# Substitutions in a minibinder against SigW

The target is the bacterial ECF RNA polymerase sigma factor SigW.

Target sequence: MSNYYDENKLIRRIQKGDESALAIIISEYHAYVGKIVYSILGSYSHKIDLQGVVNQIFFTLWHKANKIDPSKSVTIKGYLGTLARNTAINEKKKCILDYQINDEVIADISDDFNQVELRLLLANALRKLNKDEQLILVLFYFQNEKIADISRITGIPASTVKSKLKRCKEKMKKFLEEGGNQYENFV

Starting binder sequence: MFGPKLNSDDVKLIIIKFIVDITRETKDPEKRELFKKIAITAAETLSEGYSRYALNYIYSKLQ

Here is the predicted structure of the unmutated complex.
């Protein structure tokens, strides 16, 4: 990274409404911010305007610059990195919290299986899951999120995410044992 | 709502992965074979691309 720009001077210029300082910061850090955003949101590019998220990050710097204290050893890169990660995580959280396993999908699953016993087993298991359990399963098995990240995204404590996953596994295992015995008897 | 809707193949795949995890934690060999059979049967109900992915996932995880 070049040291030709005094980062504290650039921050102060932004704080005074100097648009040319913002242009310098965008020129220097657009690729860095873009890399962070794409690393977090790349799998959502069909839903989320990732360039728009990058633009939002620089506009947030512009509008929140008064809250940056240059005396606290804050670098522009460090600030933008934290802001980019937090912004992208929040956008991912919004996208994921809109995912729900609705009754229409459960009914479609029930209709698609050729064997009545398997259909009833899986549909009944799905109907027993509450909203939090469904969200956790989607995040864990569809989005491949770690328990700590699920906790951060949902606001559910990590110990609670872990216990809910364990409880869901115990419920499903019981259904598989009971319904699977019936499945073997009919096949 | 603001996110993409999960279709039935997405939800079936979630369930299959969930069953595979349960199978890996199951010690009884008869129950393991039962759960594996259920996962394979469910994977075969998926559309072609999903089914191939799910079957590969099952066999890779449940050696």
């Amino acid at each position: 990274m070049s040291n030709y720009y005094d980062e504290n001077k650039l921050i102060r210029r932004i704080q005074k409404g100097d648009e040319s300082a913002l242009a310098i910061i965008i020129s220097e850090y657009h690729a860095y911010v873009g890399k962070i955003v794409y690393s977090i949101l790349g799998s959502y590019s069909h839903k989320i305007d990732l360039q728009g998220v990058v633009n939002q990050i620089f506009f947030t710097l512009w509008h929140k610059a008064n809250k940056i204290d240059p005396s606290k050893s804050v670098t522009i890169k460090g600030y933008l990195g934290t802001l980019a990660r937090n912004t992208a995580i929040n956008e991912k959280k919004k996208c994921i919290l809109d995912y729900q396993i609705n009754d229409e999908v459960i009914a479609d699953i029930s209709d698609d299986f050729n064997q009545v016993e398997l259909r009833l087993l899986l549909a009944n298991a799905l109907r027993k899951l509450n909203k939090d359990e469904q969200l956790i399963l989607v995040l864990f098995y569809f989005q491949n999120e770690k328990i700590a990240d699920i906790s951060r995204i949902t606001g559910i404590p990590a110990s609670t995410v872990k216990s809910k996953l364990k409880r869901c596994k115990e419920k499903m295992k019981k259904f598989l044992e009971e319904g699977g015995n019936q499945y073997e008897n009919f096949v | 709502m603001f996110g993409p809707k999960l279709n039935s193949d997405d939800v079936k795949l979630i369930i299959i992965k969930f069953i595979v995890d349960i199978t890996r934690e199951t010690k009884d060999p008869e129950k393991r074979e039962l759960f594996k059979k259920i996962a394979i049967t469910a994977a075969e109900t998926l559309s072609e691309g999903y089914s191939r992915y799910a079957l590969n996932y099952i066999y890779s995880k449940l050696q």

All structures and changes in binding described here are computed predictions, not measurements.

1. G3D is predicted to be tolerated, with no clear change from the starting design, which remains the baseline. In the binder's N-terminal loop, G3 only grazes target Y99, and the aspartate finds no lasting partner for its new charge.

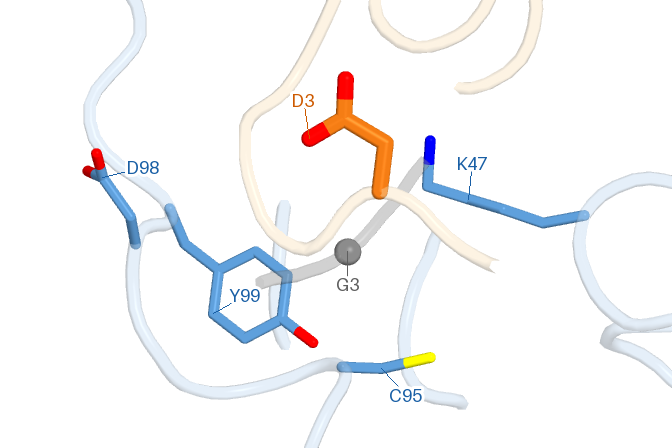
G3D near target K47, C95, D98 and Y99, with the old side chain in gray, the new one in orange and target residues in blue. Only one of the repeated predictions is pictured each time, with dashes for its possible hydrogen bonds; the text counts only contacts that most of the models share.

2. E25Q+K31R is computed to be unfavorable and is dropped. In the baseline, binder E25 in helix 1 forms a salt bridge with target K169, while binder K31 in helix 2 lies against target E177. Glutamine removes the charge that the bridge needs, but the variant cannot be placed reliably on the target, and neither substitution can be blamed alone.

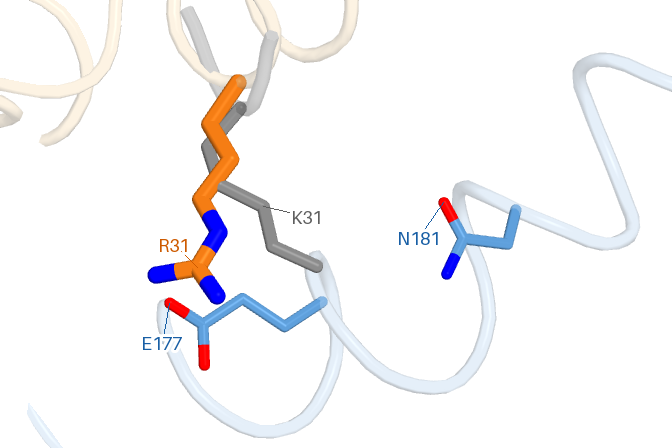
K31R with target E177 and N181.

3. L34K is predicted to stabilize the complex and enters the baseline. The leucine in binder helix 2 rests against target G180 and E184, whereas the lysine donates a hydrogen bond to the backbone of target E177. A flexible, positive side chain plausibly suits this acidic stretch. Elsewhere, binder Y50 gains a hydrogen bond to target K47.

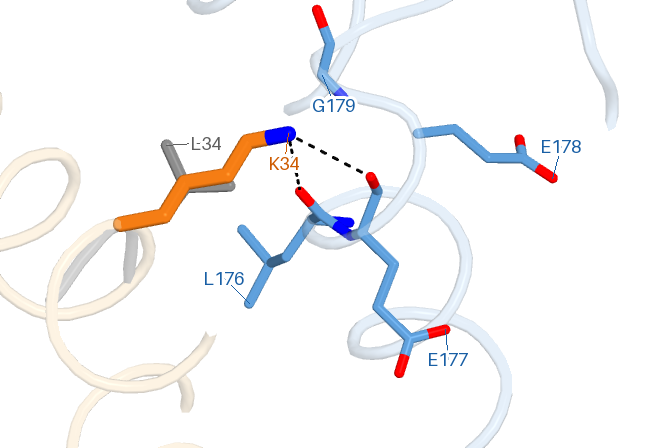
L34K beside target L176, E177, E178 and G179, with the old binder laid onto the new pose.

4. With S8A, the modelled interaction gets weaker, so serine stays. Both side chains, in binder helix 1, only brush target V105, D108, I109 and D112, leaving no local explanation. The cost may be indirect, since binder L6 loses contact with target I96 and binder Y50 loses its hydrogen bond to target K47.

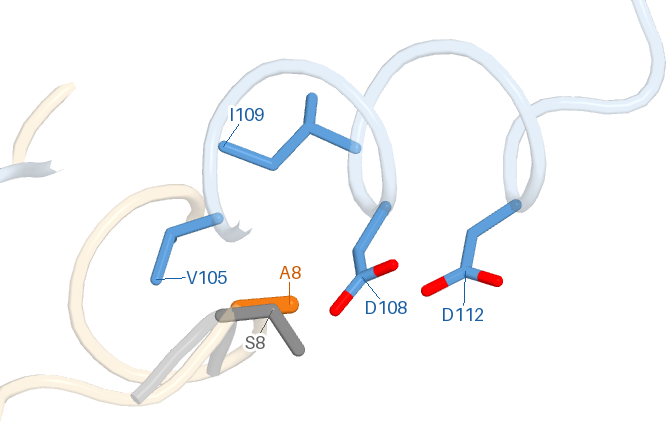
S8A with target V105, D108, I109 and D112.

5. L6P is predicted to be damaging and is set aside. From the binder's loop, L6 reaches target I96, Y99, V138 and F142. Proline meets target L97 and I101 instead, while binder K5 gains a hydrogen bond to target N102 and binder D10 touches target L97. These additions apparently do not repay the loss of leucine's hydrophobic contacts.

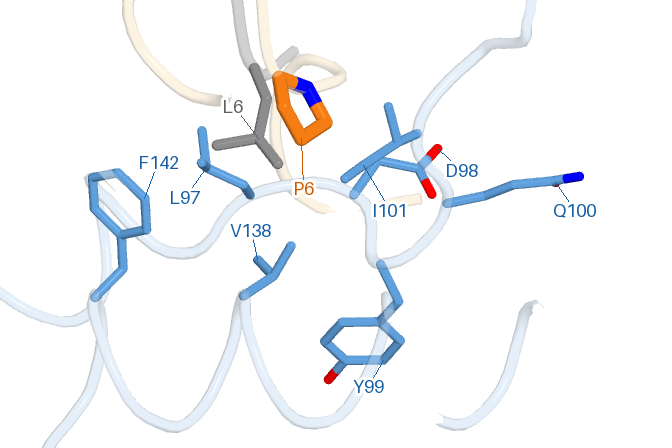
L6P with target L97, Y99, I101, V138 and F142.

6. L6I is computed to be unfavorable, and the baseline keeps its leucine. Of the four target residues that leucine contacts, isoleucine retains only V138. The two side chains are alike in size and hydrophobicity, so shape probably matters here: isoleucine branches closer to the backbone.

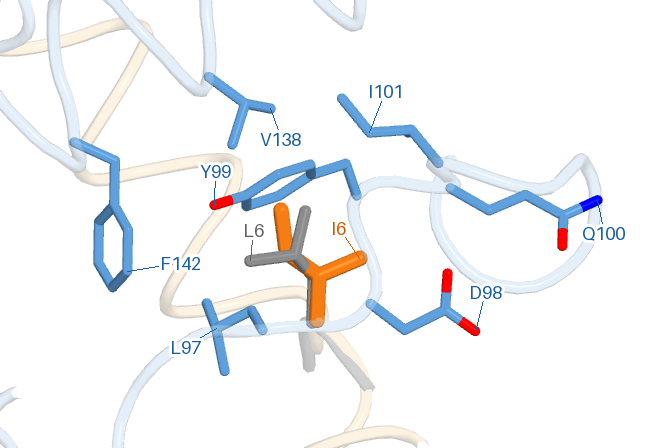
L6I near target Y99, I101, V138 and F142.

7. E48P is predicted to destabilize the complex and is not kept. Neither residue has a steady target contact from this site in binder helix 3. Proline restricts the backbone and lacks an amide hydrogen, so it may disturb the helix. Nearby binder Y50 loses its hydrogen bond to target K47, and binder L6 parts from target I96.

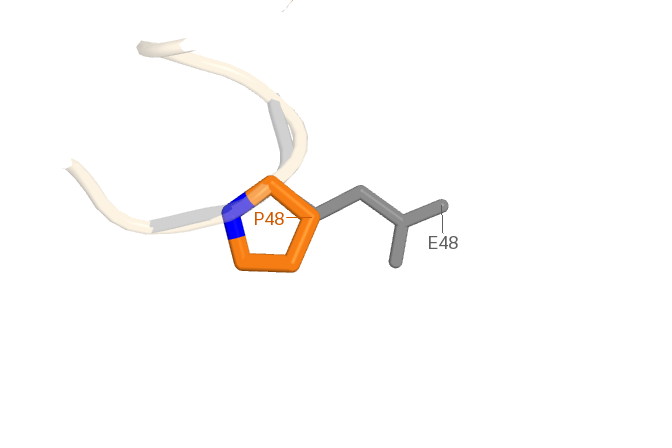
E48P, with the old binder laid onto the new pose and no target residue close enough to draw.

8. D21E makes the modelled interaction much weaker and is discarded. In binder helix 1, D21 lies against target Y141, hydrogen-bonds to it and forms a salt bridge with target K169. Glutamate, one methylene longer, keeps the bridge and leans on K169 but loses both contacts with Y141, suggesting that the carboxylate's placement matters beyond its charge. Contacts also shift elsewhere: among other changes, binder F35 leaves target K173 and binder L13 meets target F142.

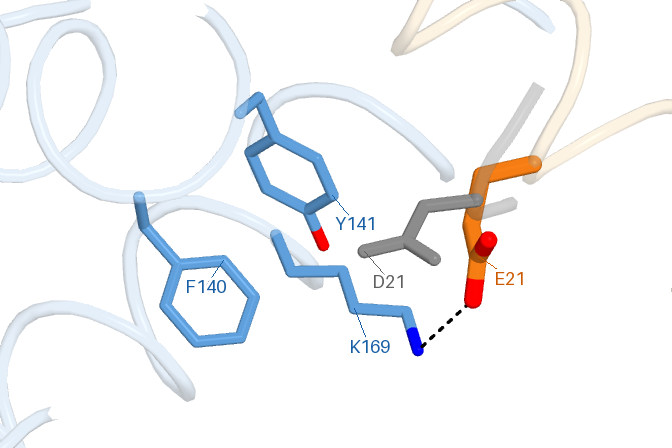
D21E with target F140, Y141 and K169.

9. V11S+Y50E is predicted to be severely damaging, and neither substitution is retained. V11 in binder helix 1 sits among the hydrophobic target residues I101, V105, I109 and L126, while the small, polar serine only skims the first two. Y50 in binder helix 3 rests on target H46 and hydrogen-bonds to target K47, while glutamate holds neither. Binder D10 also loses its salt bridge to target K47, and binder L13 and Y53 lose target H46 and S43, respectively. Two patches suffer together, so their shares of the cost are unknown.

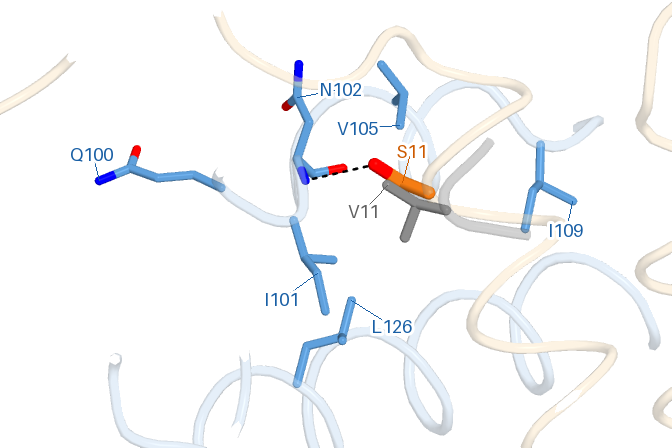
V11S with target I101, V105, I109 and L126.

10. F18L+T41K is computed to be favorable, and both join L34K in the baseline. In binder helix 1, leucine keeps phenylalanine's contacts with target L137, Y141, K169 and M172, giving up only C168. In helix 2, threonine's packing against target L118 gives way to lysine's glancing contact with target Q115 and L118. Binder S8 now meets target I109, and binder I15 meets target M172. The smaller leucine may let helix 1 settle closer, but the round isolates neither substitution. The gain comes although binder L6, Y50 and Y53 lose contacts with target I96, K47 and S43, respectively, so such losses alone need not decide an outcome.

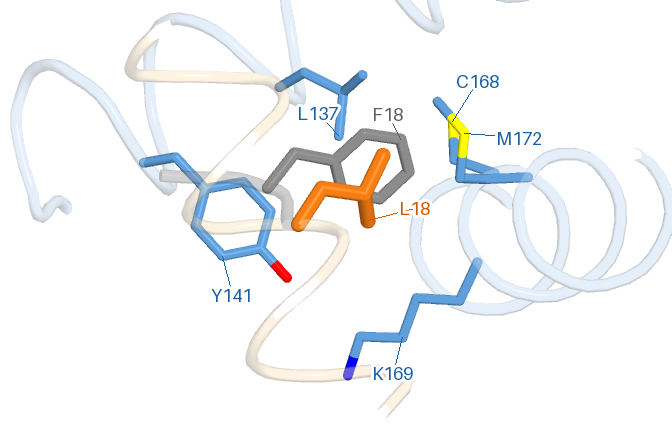
F18L with target L137, Y141, C168, K169 and M172.

11. G3Y+K34S leaves the modelled interaction about the same, and the baseline stands. In the binder's loop, glycine only grazes target D98, whereas tyrosine rests against target K94. Binder K34, which in this baseline touches target G180 and hydrogen-bonds to target N181, becomes a serine that scarcely reaches target G180 and E184. A gain and a loss may cancel, or both may be small.

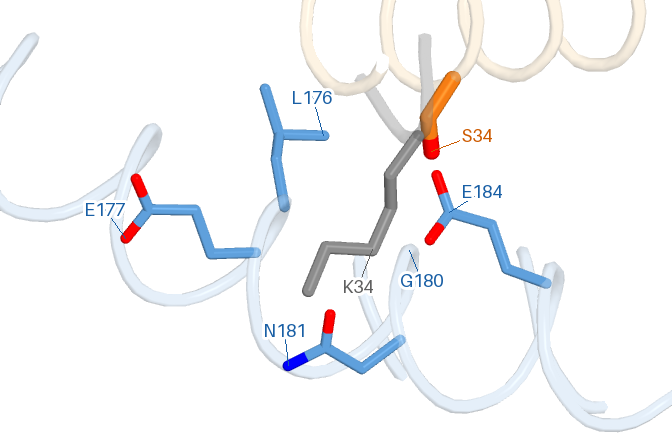
K34S near target E177, G180, N181 and E184.

12. I22V is predicted to be advantageous and is carried forward. In binder helix 1, valine keeps isoleucine's contacts with target K169, M172 and K173 and adds L176, suggesting that one carbon fewer allows a closer fit. Farther away, binder P4 meets target L97, binder Y50 regains its hydrogen bond to target K47, and binder Y53 forms one to the backbone of target S43.

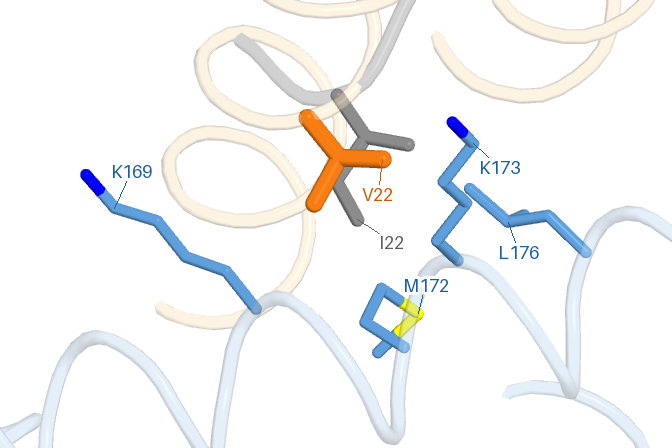
I22V with target K169, M172, K173 and L176.

13. L6W is predicted to destabilize the complex greatly, so leucine remains. Both residues reach from the binder's loop to target V138 and F142, and these contacts do not explain so large a change. The bulky indole may shift the binder, which would fit the loss of the hydrogen bond between binder Y53 and target S43.

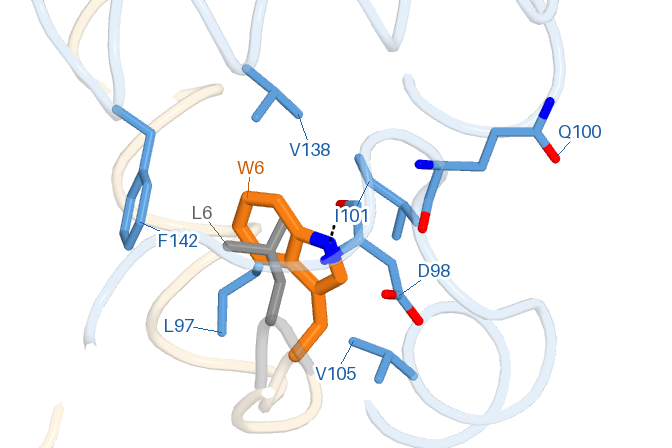
L6W near target I101, V105, V138 and F142.

14. With L6P+V11A, the modelled interaction gets weaker, and the pair is dropped. Proline in the binder's loop keeps target V138 and adds Y99, Q100 and I101, but loses F142. Alanine in binder helix 1 retains only target I101 of valine's four partners. Either could contribute, since L6P alone is computed to be unfavorable in round 5 and a methyl group covers little of a hydrophobic patch.

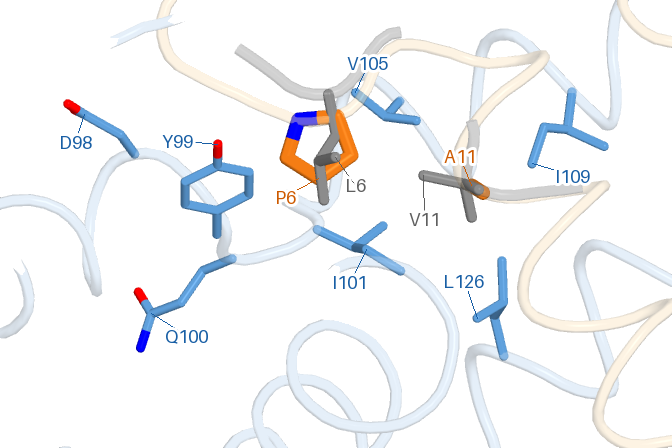
L6P+V11A with target Y99, Q100, I101, V105, I109 and L126.

15. P4G is computed to be neutral, leaving the baseline unchanged. Proline in the binder's loop lies against target L97, while glycine only brushes target C95 and D98. Binder Y53 again loses its hydrogen bond to target S43, so that loss alone is unlikely to explain round 13.

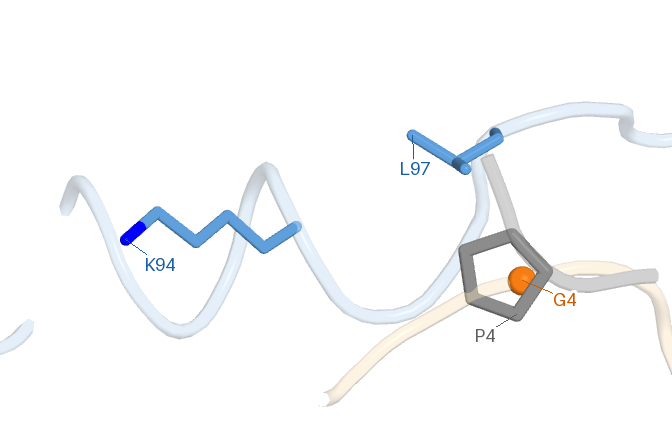
P4G with target K94 and L97.

The best design is the baseline from round 12, which carries F18L+I22V+L34K+T41K. Its modelled interaction is much stronger than that of the starting binder, and its interface is predicted with confidence.

Final binder sequence: MFGPKLNSDDVKLIIIKLIVDVTRETKDPEKREKFKKIAIKAAETLSEGYSRYALNYIYSKLQ

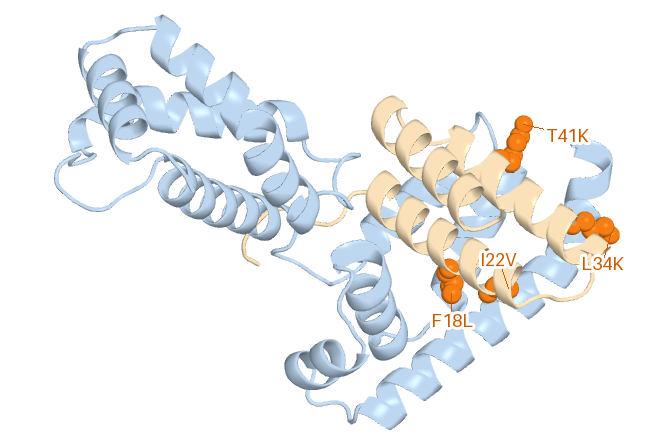
The whole final complex, with the target in pale blue, the binder in pale orange and the side chains of F18L+I22V+L34K+T41K as orange spheres.

Against SigW, the predictions favor a hydrophobic face of moderately sized side chains on binder helix 1. Binder V11 covers target I101, V105, I109 and L126, while binder L18 and V22 lie against the surface around target K169 and M172. Binder I14, I15 and I19 complete this face, although no round tests them. In the binder's loop, leucine at position 6 is preferred over proline, isoleucine and tryptophan beside target V138 and F142, whereas positions 3 and 4 appear permissive.

Around this core, the predictions favor well-placed polar groups: a short aspartate at binder position 21 for target Y141, and lysine over leucine at position 34 near target E177 and E184. The final model also pairs binder D10, E25 and K31 with the opposite charges of target K47, K169 and E177, and sets binder Y50 and Y53 against target H46, though their separate contributions are untested. The predictions argue against lengthening binder D21, replacing S8 with alanine or placing proline at position 48. Shrinking V11 also looks costly, but that evidence comes only from paired substitutions.